# Nanobody substitutions against a transglycosylase SLT domain

The target is a transglycosylase SLT domain-containing protein from unclassified Betaproteobacteria, possibly just one domain of it.

Target sequence: MGGFVAAAFRAGTAHRVDPLLILAVVAVESRFNPVAESSLGARGLMQVLPRFHQDKLAEHGGDAALLDPVLNIDIGTRILREYLRRTGATESGLQMYGGAFDEPSAQYAGKVLSERARLEQLLARVRRSDA

Starting nanobody, numbered sequentially along the chain: QVQLVESGGGLVQPGGSLRLSCAASGFTLRDYGNYWVRQAPGKGPEWLSHMSAGSGSTKYTDSVKGRFTISRDNAKNTLYLQMNSLKPDDTAVYYCVAGDDNRFKGGYWGQGTQVTVSS

Computed backbone of the complex, before any changes:
């Protein structure tokens, strides 16, 4: 299904974030489950905590927006963009997005970047097949 | 409106102490994981300490264990970091962070407070 991929490319264009990076975060955070929910209420494809992003959710009618794949990806990408800008580096911005206490240096960022590399290789194979 | 406002940073000599405060508004700190994170110039963020949602159990990274103490005053909705035996390597911007309990998940970072440890 290309709906999540299309949403990631749209959000990537709108917020100036690499769409393969967005998809890699989706893979790591939810494994593409649009209704994933953590014990403390992180929701959807990019696992956004609604309490902390009410400014963005109010534009879309509240917390239920996070279960919509298109809106979740857009809101999650805006959050990721903020951290990428704040740190000036992809690895550090990813650690701000999804890092954890006791995590070896950049472990979250490493998982995301490995997934991005896998997705990039998959895209390259698809493009060669279509050629 | 969610806010996390850190305070208490400043210039201190090696061996000195500081107490950082983080006043939260718009949400209840105890309902989320609470963290102290620092970022030294030219380095990535370092997650220093964690206080769990609810129970308030605490953890520390090895570099600060025994020197730093995280605590929370639920009545004031305020998180603290007591920093003792400070070293020049502790120089950084210190952030208060609230998010999911075992992994930050697009939650909220404060603005940060500068701590400088220098002779």
């Amino acid at each position: 299904m290309g709906g999540f991929v299309a949403a990631a490319f749209r959000a990537g264009t709108a917020h100036r974030v690499d769409p393969l990076l967005i998809l890699a975060v989706v893979a790591v955070e939810s494994r593409f489950n649009p209704v994933a929910e953590s014990s403390l209420g992180a929701r959807g494809l990019m696992q956004v905590l609604p309490r902390f992003h009410q400014d963005k959710l109010a534009e879309h009618g509240g917390d239920a927006a996070l279960l919509d794949p298109v809106l979740n990806i857009d809101i999650g990408t805006r959050i990721l963009r903020e951290y990428l800008r704040r740190t000036g580096a992809t690895e550090s911005g990813l650690q701000m997005y999804g890092g954890a206490f006791d995590e070896p240096s950049a472990q979250y960022a490493g998982k995301v970047l490995s997934e991005r590399a896998r997705l990039e290789q998959l895209l390259a194979r698809v493009r060669r097949s279509d050629a | 409106q969610v806010q996390l406002v850190e305070s208490g940073g400043g210039l201190v000599q090696p061996g000195g102490s500081l107490r950082l405060s983080c006043a939260a508004s718009g949400f209840t700190l105890r309902d989320y994981g609470n963290y102290w994170v620092r970022q030294a110039p030219g380095k990535g963020p370092e997650w220093l300490s964690h206080m769990s949602a609810g129970s308030g159990s605490t953890k520390y990274t090895d570099s600060v264990k025994g020197r730093f103490t995280i605590s929370r005053d639920n009545a004031k909705n305020t998180l603290y970091l007591q920093m003792n035996s400070l070293k020049p390597d502790d120089t950084a911007v210190y952030y208060c962070v609230a998010g999911d309990d075992n992994r930050f998940k697009g939650g909220y970072w404060g603005q940060g407070t500068q701590v400088t440890v220098s002779s």

All structures and binding changes here are computed predictions, not laboratory measurements.

## Gly99Val

What does valine do at the binder's CDR3 position 99?

Prediction: The mutant is far less likely to bind, by the model. Gly99 only grazes target Leu40, Leu49 and Phe52, and valine yields no reliable pose. The loop may need glycine's small size or flexibility here.

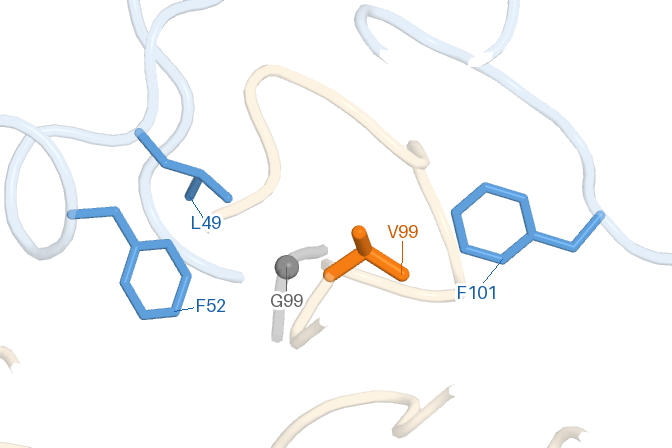
Gly99Val near target Leu49, Phe52 and Phe101, with the old side chain gray, the new one orange and target residues blue. Throughout, dashed lines are the polar contacts of just the one model drawn; some don't hold up in repeat predictions, and the text doesn't count them.

## Gly26Ala and Gly106Asp

What follows from replacing glycines in CDR1 and CDR3?

Prediction: The modelled interaction gets much weaker. Gly26 hydrogen-bonds through its backbone to target Arg51, and Gly106 to target His53 and Tyr97. Side chains might disturb these close approaches, but the mutant cannot be placed confidently, and neither substitution is tested alone.

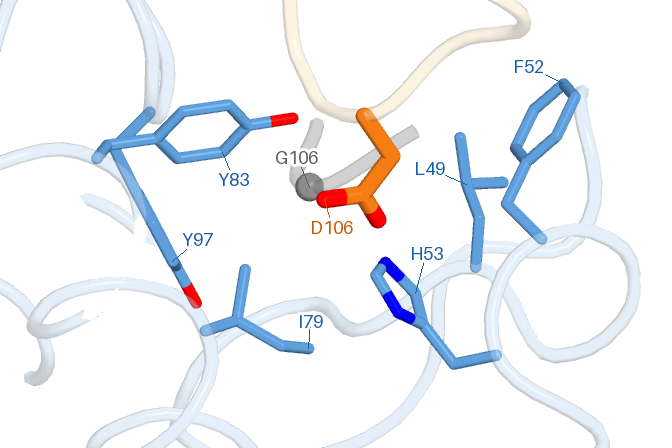
Gly106Asp among target Phe52, His53, Ile79, Tyr83 and Tyr97.

## Tyr32Phe and Arg103Asp

How does losing a CDR1 hydroxyl combine with reversing a CDR3 charge?

Prediction: The pair is predicted to be deleterious. Phe32 keeps tyrosine's contacts with target Arg51 and Phe52. Asp103 removes a positive charge near target Lys111, but loses arginine's hydrogen bond to target Gly98 and only brushes target Ala100. Binder Gly107 also loses its bond to target His53.

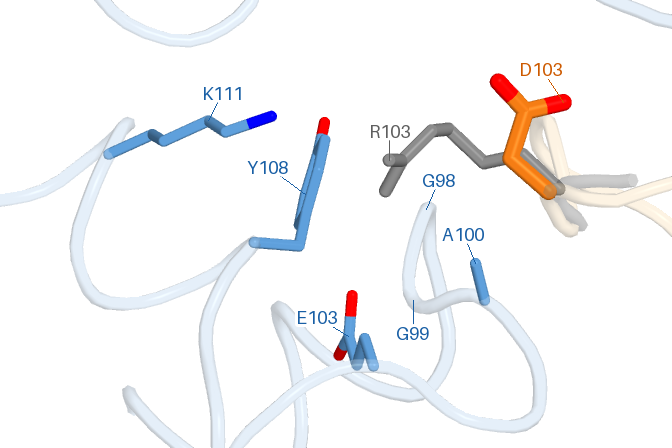
Arg103Asp near target Gly98, Ala100 and Lys111.

## Gly99Tyr

How does an aromatic ring fare at binder position 99?

Prediction: This is expected to be a much weaker binder. Glycine's light contacts with target Leu40, Leu49 and Phe52 give way to an uncertain pose. As with valine, lack of room or lost flexibility is a plausible cause.

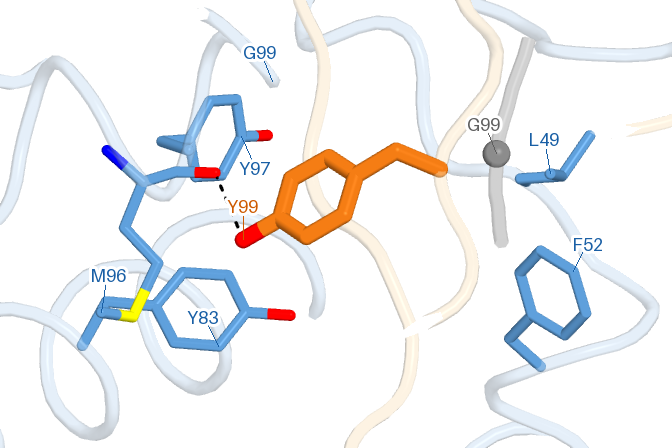
Gly99Tyr near target Leu49, Phe52 and Tyr97.

## Arg103Tyr and Gly107Phe

What happens when CDR3 receives two aromatic rings?

Prediction: They are predicted to destabilize the complex greatly. Arg103 hydrogen-bonds to target Gly98, and the Gly107 backbone to target His53 and Tyr83. The mutant has no dependable pose, so the fate of those bonds is unknown.

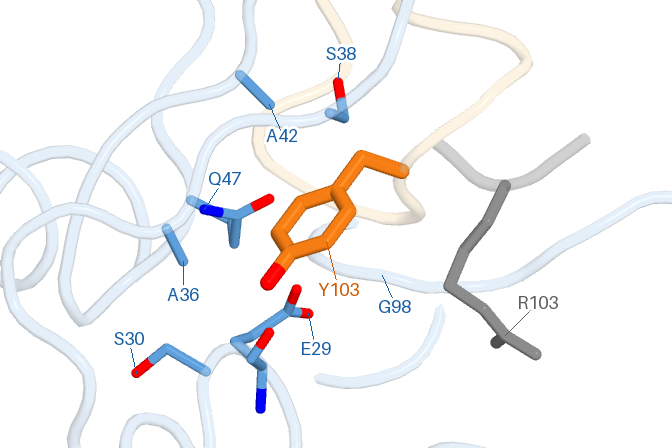
Arg103Tyr laid onto the earlier design's pose, near target Glu29, Gln47 and Gly98.

## Phe104Asn and Tyr108Leu

What happens when CDR3 gives up two rings?

Prediction: The modelled interaction gets stronger. Phe104 rests against target Tyr83, Met96 and Tyr97. Asn104 instead hydrogen-bonds to the backbone of target Met96 and Tyr97, keeping the main-chain bond to target Gly99. Leu108 preserves the contact with target Phe52, and binder Lys105 gains a bond to target Gln47. Asparagine's amide may suit the exposed backbone, though either substitution could drive the gain. Both carry forward in the best design so far.

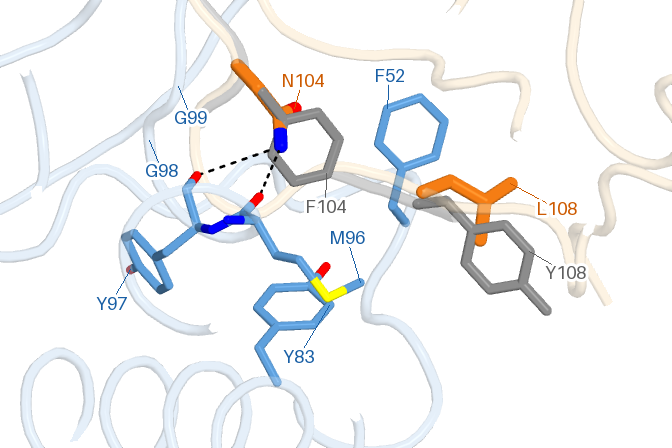
Phe104Asn and Tyr108Leu near target Phe52, Met96, Tyr97 and Gly99.

## Asp100Leu and Gly107Ser

What comes of trading an acid for leucine and a glycine for serine in CDR3?

Prediction: By the model, binding becomes far less likely. Asp100 hydrogen-bonds to target Ser38, which leucine's side chain cannot do. Serine might also disturb the Gly107 backbone bond to target Tyr83, but no trustworthy pose emerges to check this.

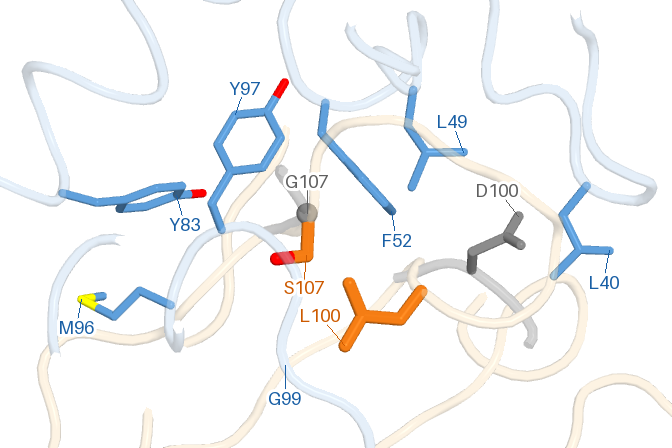
Asp100Leu and Gly107Ser laid onto the earlier design's pose, near target Leu40, Leu49 and Tyr83.

## Gly106Asn and Gly107Pro

How does CDR3 respond to replacing adjacent glycines?

Prediction: The change is predicted to be strongly deleterious. Asn106 hydrogen-bonds to target His53 and Tyr97 and touches target Val48 and Ile79. Pro107 keeps the bond to target Tyr83 and reaches target Gly99 and Phe101. However, binder Arg103 loses target Gly98 and Ala100, and binder Asn104 trades its bond to target Met96 for another to target Gly99. The new contacts may come at the cost of a distorted loop.

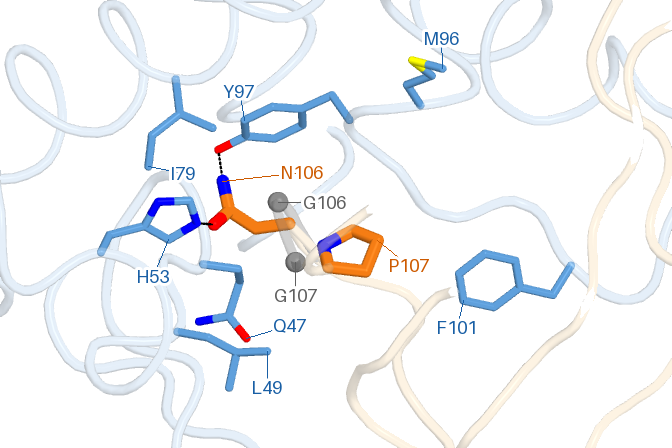
Gly106Asn and Gly107Pro near target His53, Ile79, Tyr97 and Phe101.

## Asp100Leu and Arg103Leu

What do leucines do in place of two CDR3 charges?

Prediction: A much weaker binder is expected. Leu100 meets target Leu40 and Leu49 but gives up the bond to target Ser38. Leu103 loses the bond to target Gly98 and only skims the surface, while binder Asn104 loses bonds to target Tyr97 and Gly99. The added hydrophobic contact apparently does not compensate.

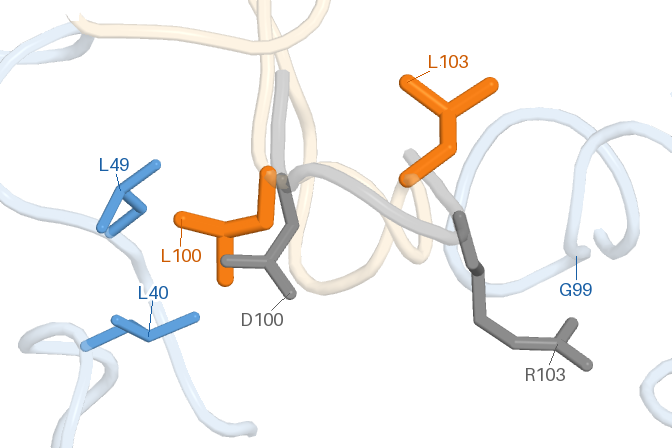
Arg103Leu and Asp100Leu near target Leu40, Leu49 and Gly99, with the old binder laid onto the new pose.

## Asn104Tyr

How does tyrosine compare with asparagine at binder position 104?

Prediction: The modelled interaction weakens. Asparagine's bonds to target Met96, Tyr97 and Gly99 disappear, and tyrosine makes only glancing contact with target residues 97 to 99. Binder Arg103 also loses target Gly98 and Ala100. In this version of the loop, the ring seems unable to settle against the target.

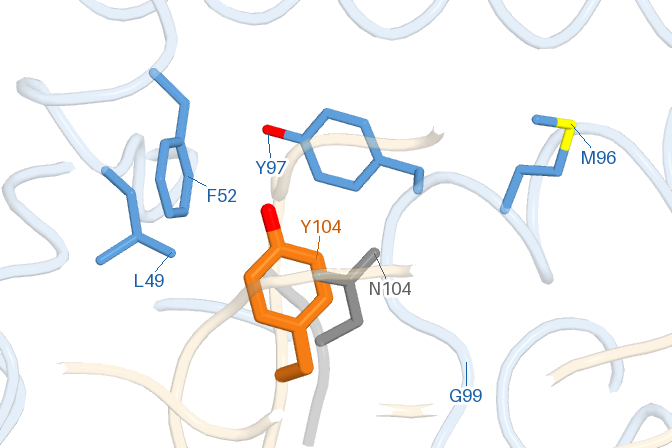
Asn104Tyr near target Met96, Tyr97 and Gly99.

## Gly107Leu

What does leucine alone do at binder position 107?

Prediction: It is predicted to destabilize the complex severely. Gly107 bonds through its backbone to target Tyr83, whereas the mutant cannot be positioned reliably. Every replacement tried here accompanies a large predicted loss, suggesting that the loop needs glycine's conformational freedom.

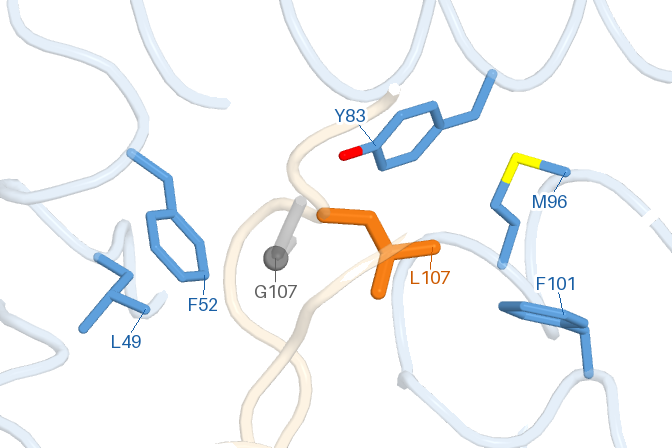
Gly107Leu near target Phe52, Tyr83 and Met96.

## Arg103Gly

What is the effect of removing the side chain at binder position 103?

Prediction: The substitution is predicted to be beneficial. Arginine's bond to target Gly98 and its packing against target Ala100 and Tyr108 give way to faint contact with target residues 98 to 100. Elsewhere, binder Trp47 and Thr61 reach target Phe101, and binder Asp100 reaches target Leu40, although Lys105 loses its bond to target Gln47. Glycine may let the loop settle in a way that larger residues do not. This becomes the best design so far, with Gly103, Asn104 and Leu108.

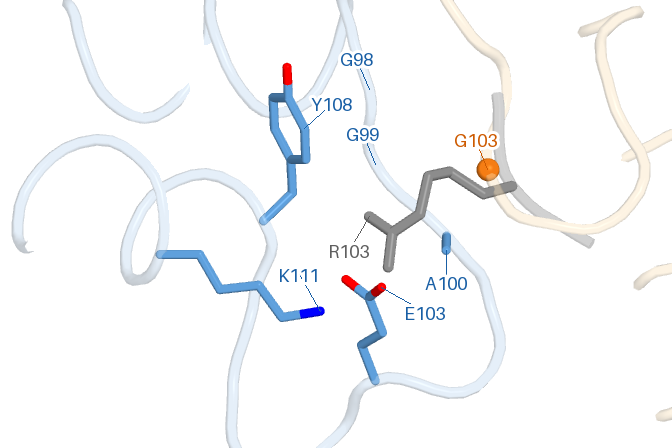
Arg103Gly near target Gly98, Gly99, Ala100 and Tyr108.

## Asn104Ser and Gly107Leu

How does CDR3 fare with serine at 104 and leucine at 107?

Prediction: The model makes this mutant far less likely to bind. Asn104 now hydrogen-bonds to target Met96, Gly98 and Gly99, whereas serine only grazes target Gln47 and Gly98. Leu107 keeps the backbone bond to target Tyr83, but binder Ala53 and Asp101 lose target Leu40. Given its earlier result alone, Gly107Leu could account for much of the decline.

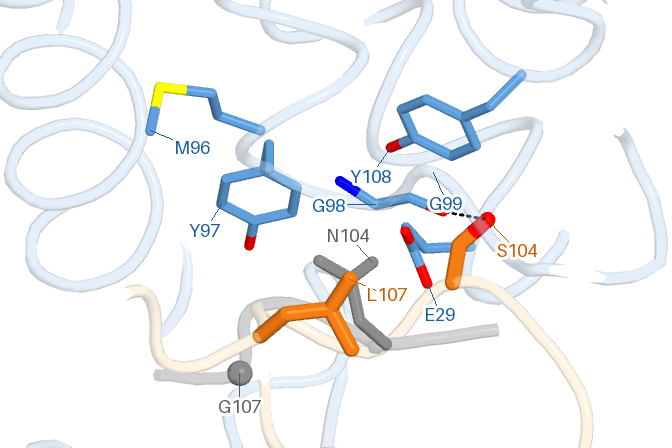
Asn104Ser and Gly107Leu near target Met96, Tyr97, Gly98 and Gly99, with the old binder laid onto the new pose.

## Tyr32Asp and Leu108Ala

What results from an acid in CDR1 and a smaller side chain in CDR3?

Prediction: The modelled interaction becomes far weaker. Asp32 forms a salt bridge with target Arg51, and both new residues still touch target Phe52. However, binder Gly26 loses its bond to Arg51, and binder Thr61 leaves target Phe101. Smaller side chains probably cover Phe52 less well, and an exposed salt bridge may not repay that.

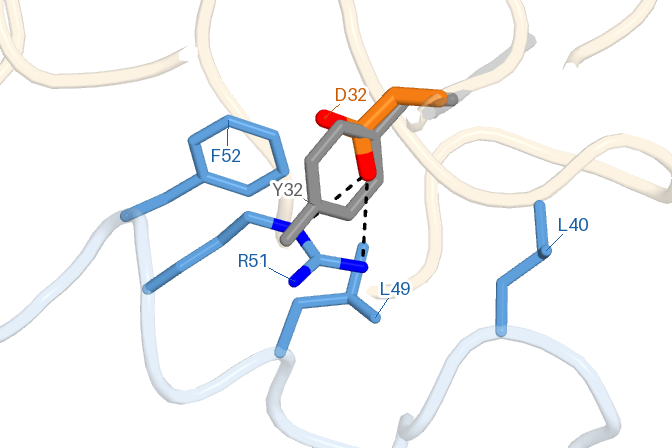
Tyr32Asp near target Arg51 and Phe52.

## Tyr32Phe and Asn104Gly

What follows from dropping a CDR1 hydroxyl and a CDR3 amide?

Prediction: The mutant is expected to be a weaker binder. Phe32 again keeps target Arg51 and Phe52. Of asparagine's bonds, Gly104 retains only the main-chain link to target Gly99. Binder Trp47 gains a bond to target Gln95, while Lys105 loses target Ala42. The contacts point toward position 104, but the substitutions are not separated.

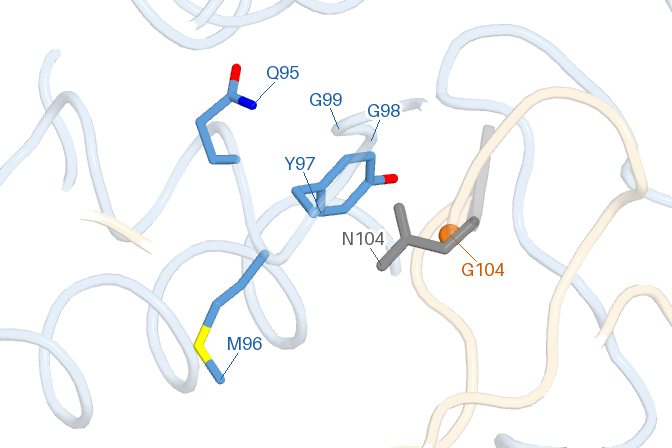
Asn104Gly near target Gln95, Met96, Gly98 and Gly99.

## Ala98Ser

What does a hydroxyl do at the base of CDR3?

Prediction: It is predicted to be neutral. Serine touches target Phe52 as alanine does and adds no hydrogen bond to the target, so either small residue seems to fit. The best design so far keeps Ala98.

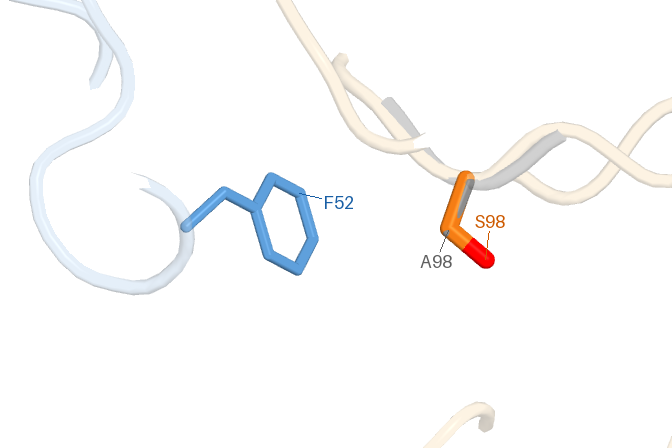
Ala98Ser beside target Phe52.

## Asn104Tyr beside Gly103

How does tyrosine at binder position 104 fare with glycine as its neighbor?

Prediction: It is predicted to stabilize the complex, and it carries forward. Asparagine's hydrogen bonds are lost, but the tyrosine lies along target Met96, Tyr97, Gly98, Gly99 and Ala100. Binder Tyr35 gains contact with target Ala100, and binder Gly106 gains a bond to target Tyr83. The same substitution was predicted to be deleterious beside Arg103, so Gly103 probably supplies the room or flexibility the ring needs.

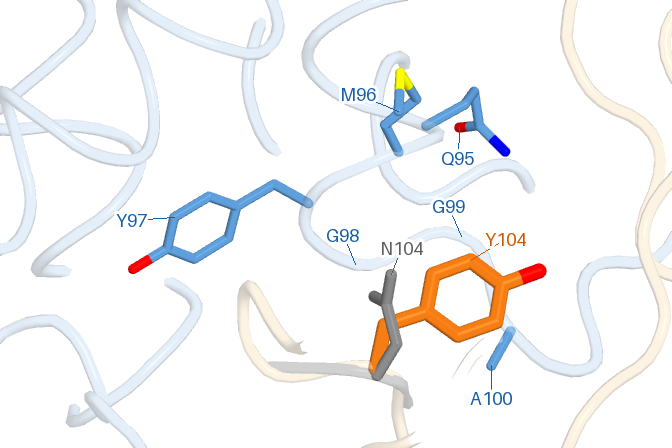
Asn104Tyr along target Met96, Tyr97, Gly98, Gly99 and Ala100.

## The resulting design

The best design overall differs from the start by Arg103Gly, Phe104Tyr and Tyr108Leu. It has a confidently modelled interface and is expected to be a much stronger binder than the starting nanobody.

Final sequence: QVQLVESGGGLVQPGGSLRLSCAASGFTLRDYGNYWVRQAPGKGPEWLSHMSAGSGSTKYTDSVKGRFTISRDNAKNTLYLQMNSLKPDDTAVYYCVAGDDNGYKGGLWGQGTQVTVSS

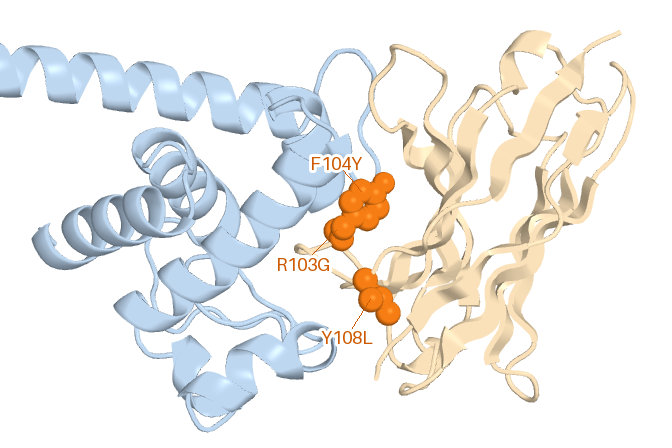
The whole final complex, with the target pale blue, the binder pale orange and side chains that differ from the start as orange spheres.

## What this target wants from a binder

The predictions favor a glycine-rich CDR3 that brings its backbone close to the target. Binder Gly106 and Gly107 provide hydrogen bonds to target His53, Tyr83 and Tyr97. The evidence for keeping glycine is clearest at binder positions 99 and 107, where single replacements bring large predicted losses; Gly26 and Gly106 are changed only in pairs.

Along target residues 96 to 100, the predictions favor binder Tyr104 together with Gly103. With arginine at 103, asparagine does better than tyrosine at 104, so these positions should be chosen together.

Target Phe52 is covered by binder Val2, Phe27, Tyr32, Leu108 and a small residue at 98. Binder Tyr35, Trp47, His50 and Lys59 surround target Phe101, and Trp109 lies against target Tyr83 and Met96. Polar links come from binder Asp100 to target Ser38 and from the Lys105 salt bridge to target Glu29. Of these binder positions, only 32, 98, 100 and 108 are varied, so the importance of the others is inferred from contacts.

The predictions argue against adding side chains at 99 or 107, shrinking 32 and 108 together, and combinations that replace Asp100 with leucine. They also caution against judging a substitution by its own new contacts, since the rest of the interface can shift around it.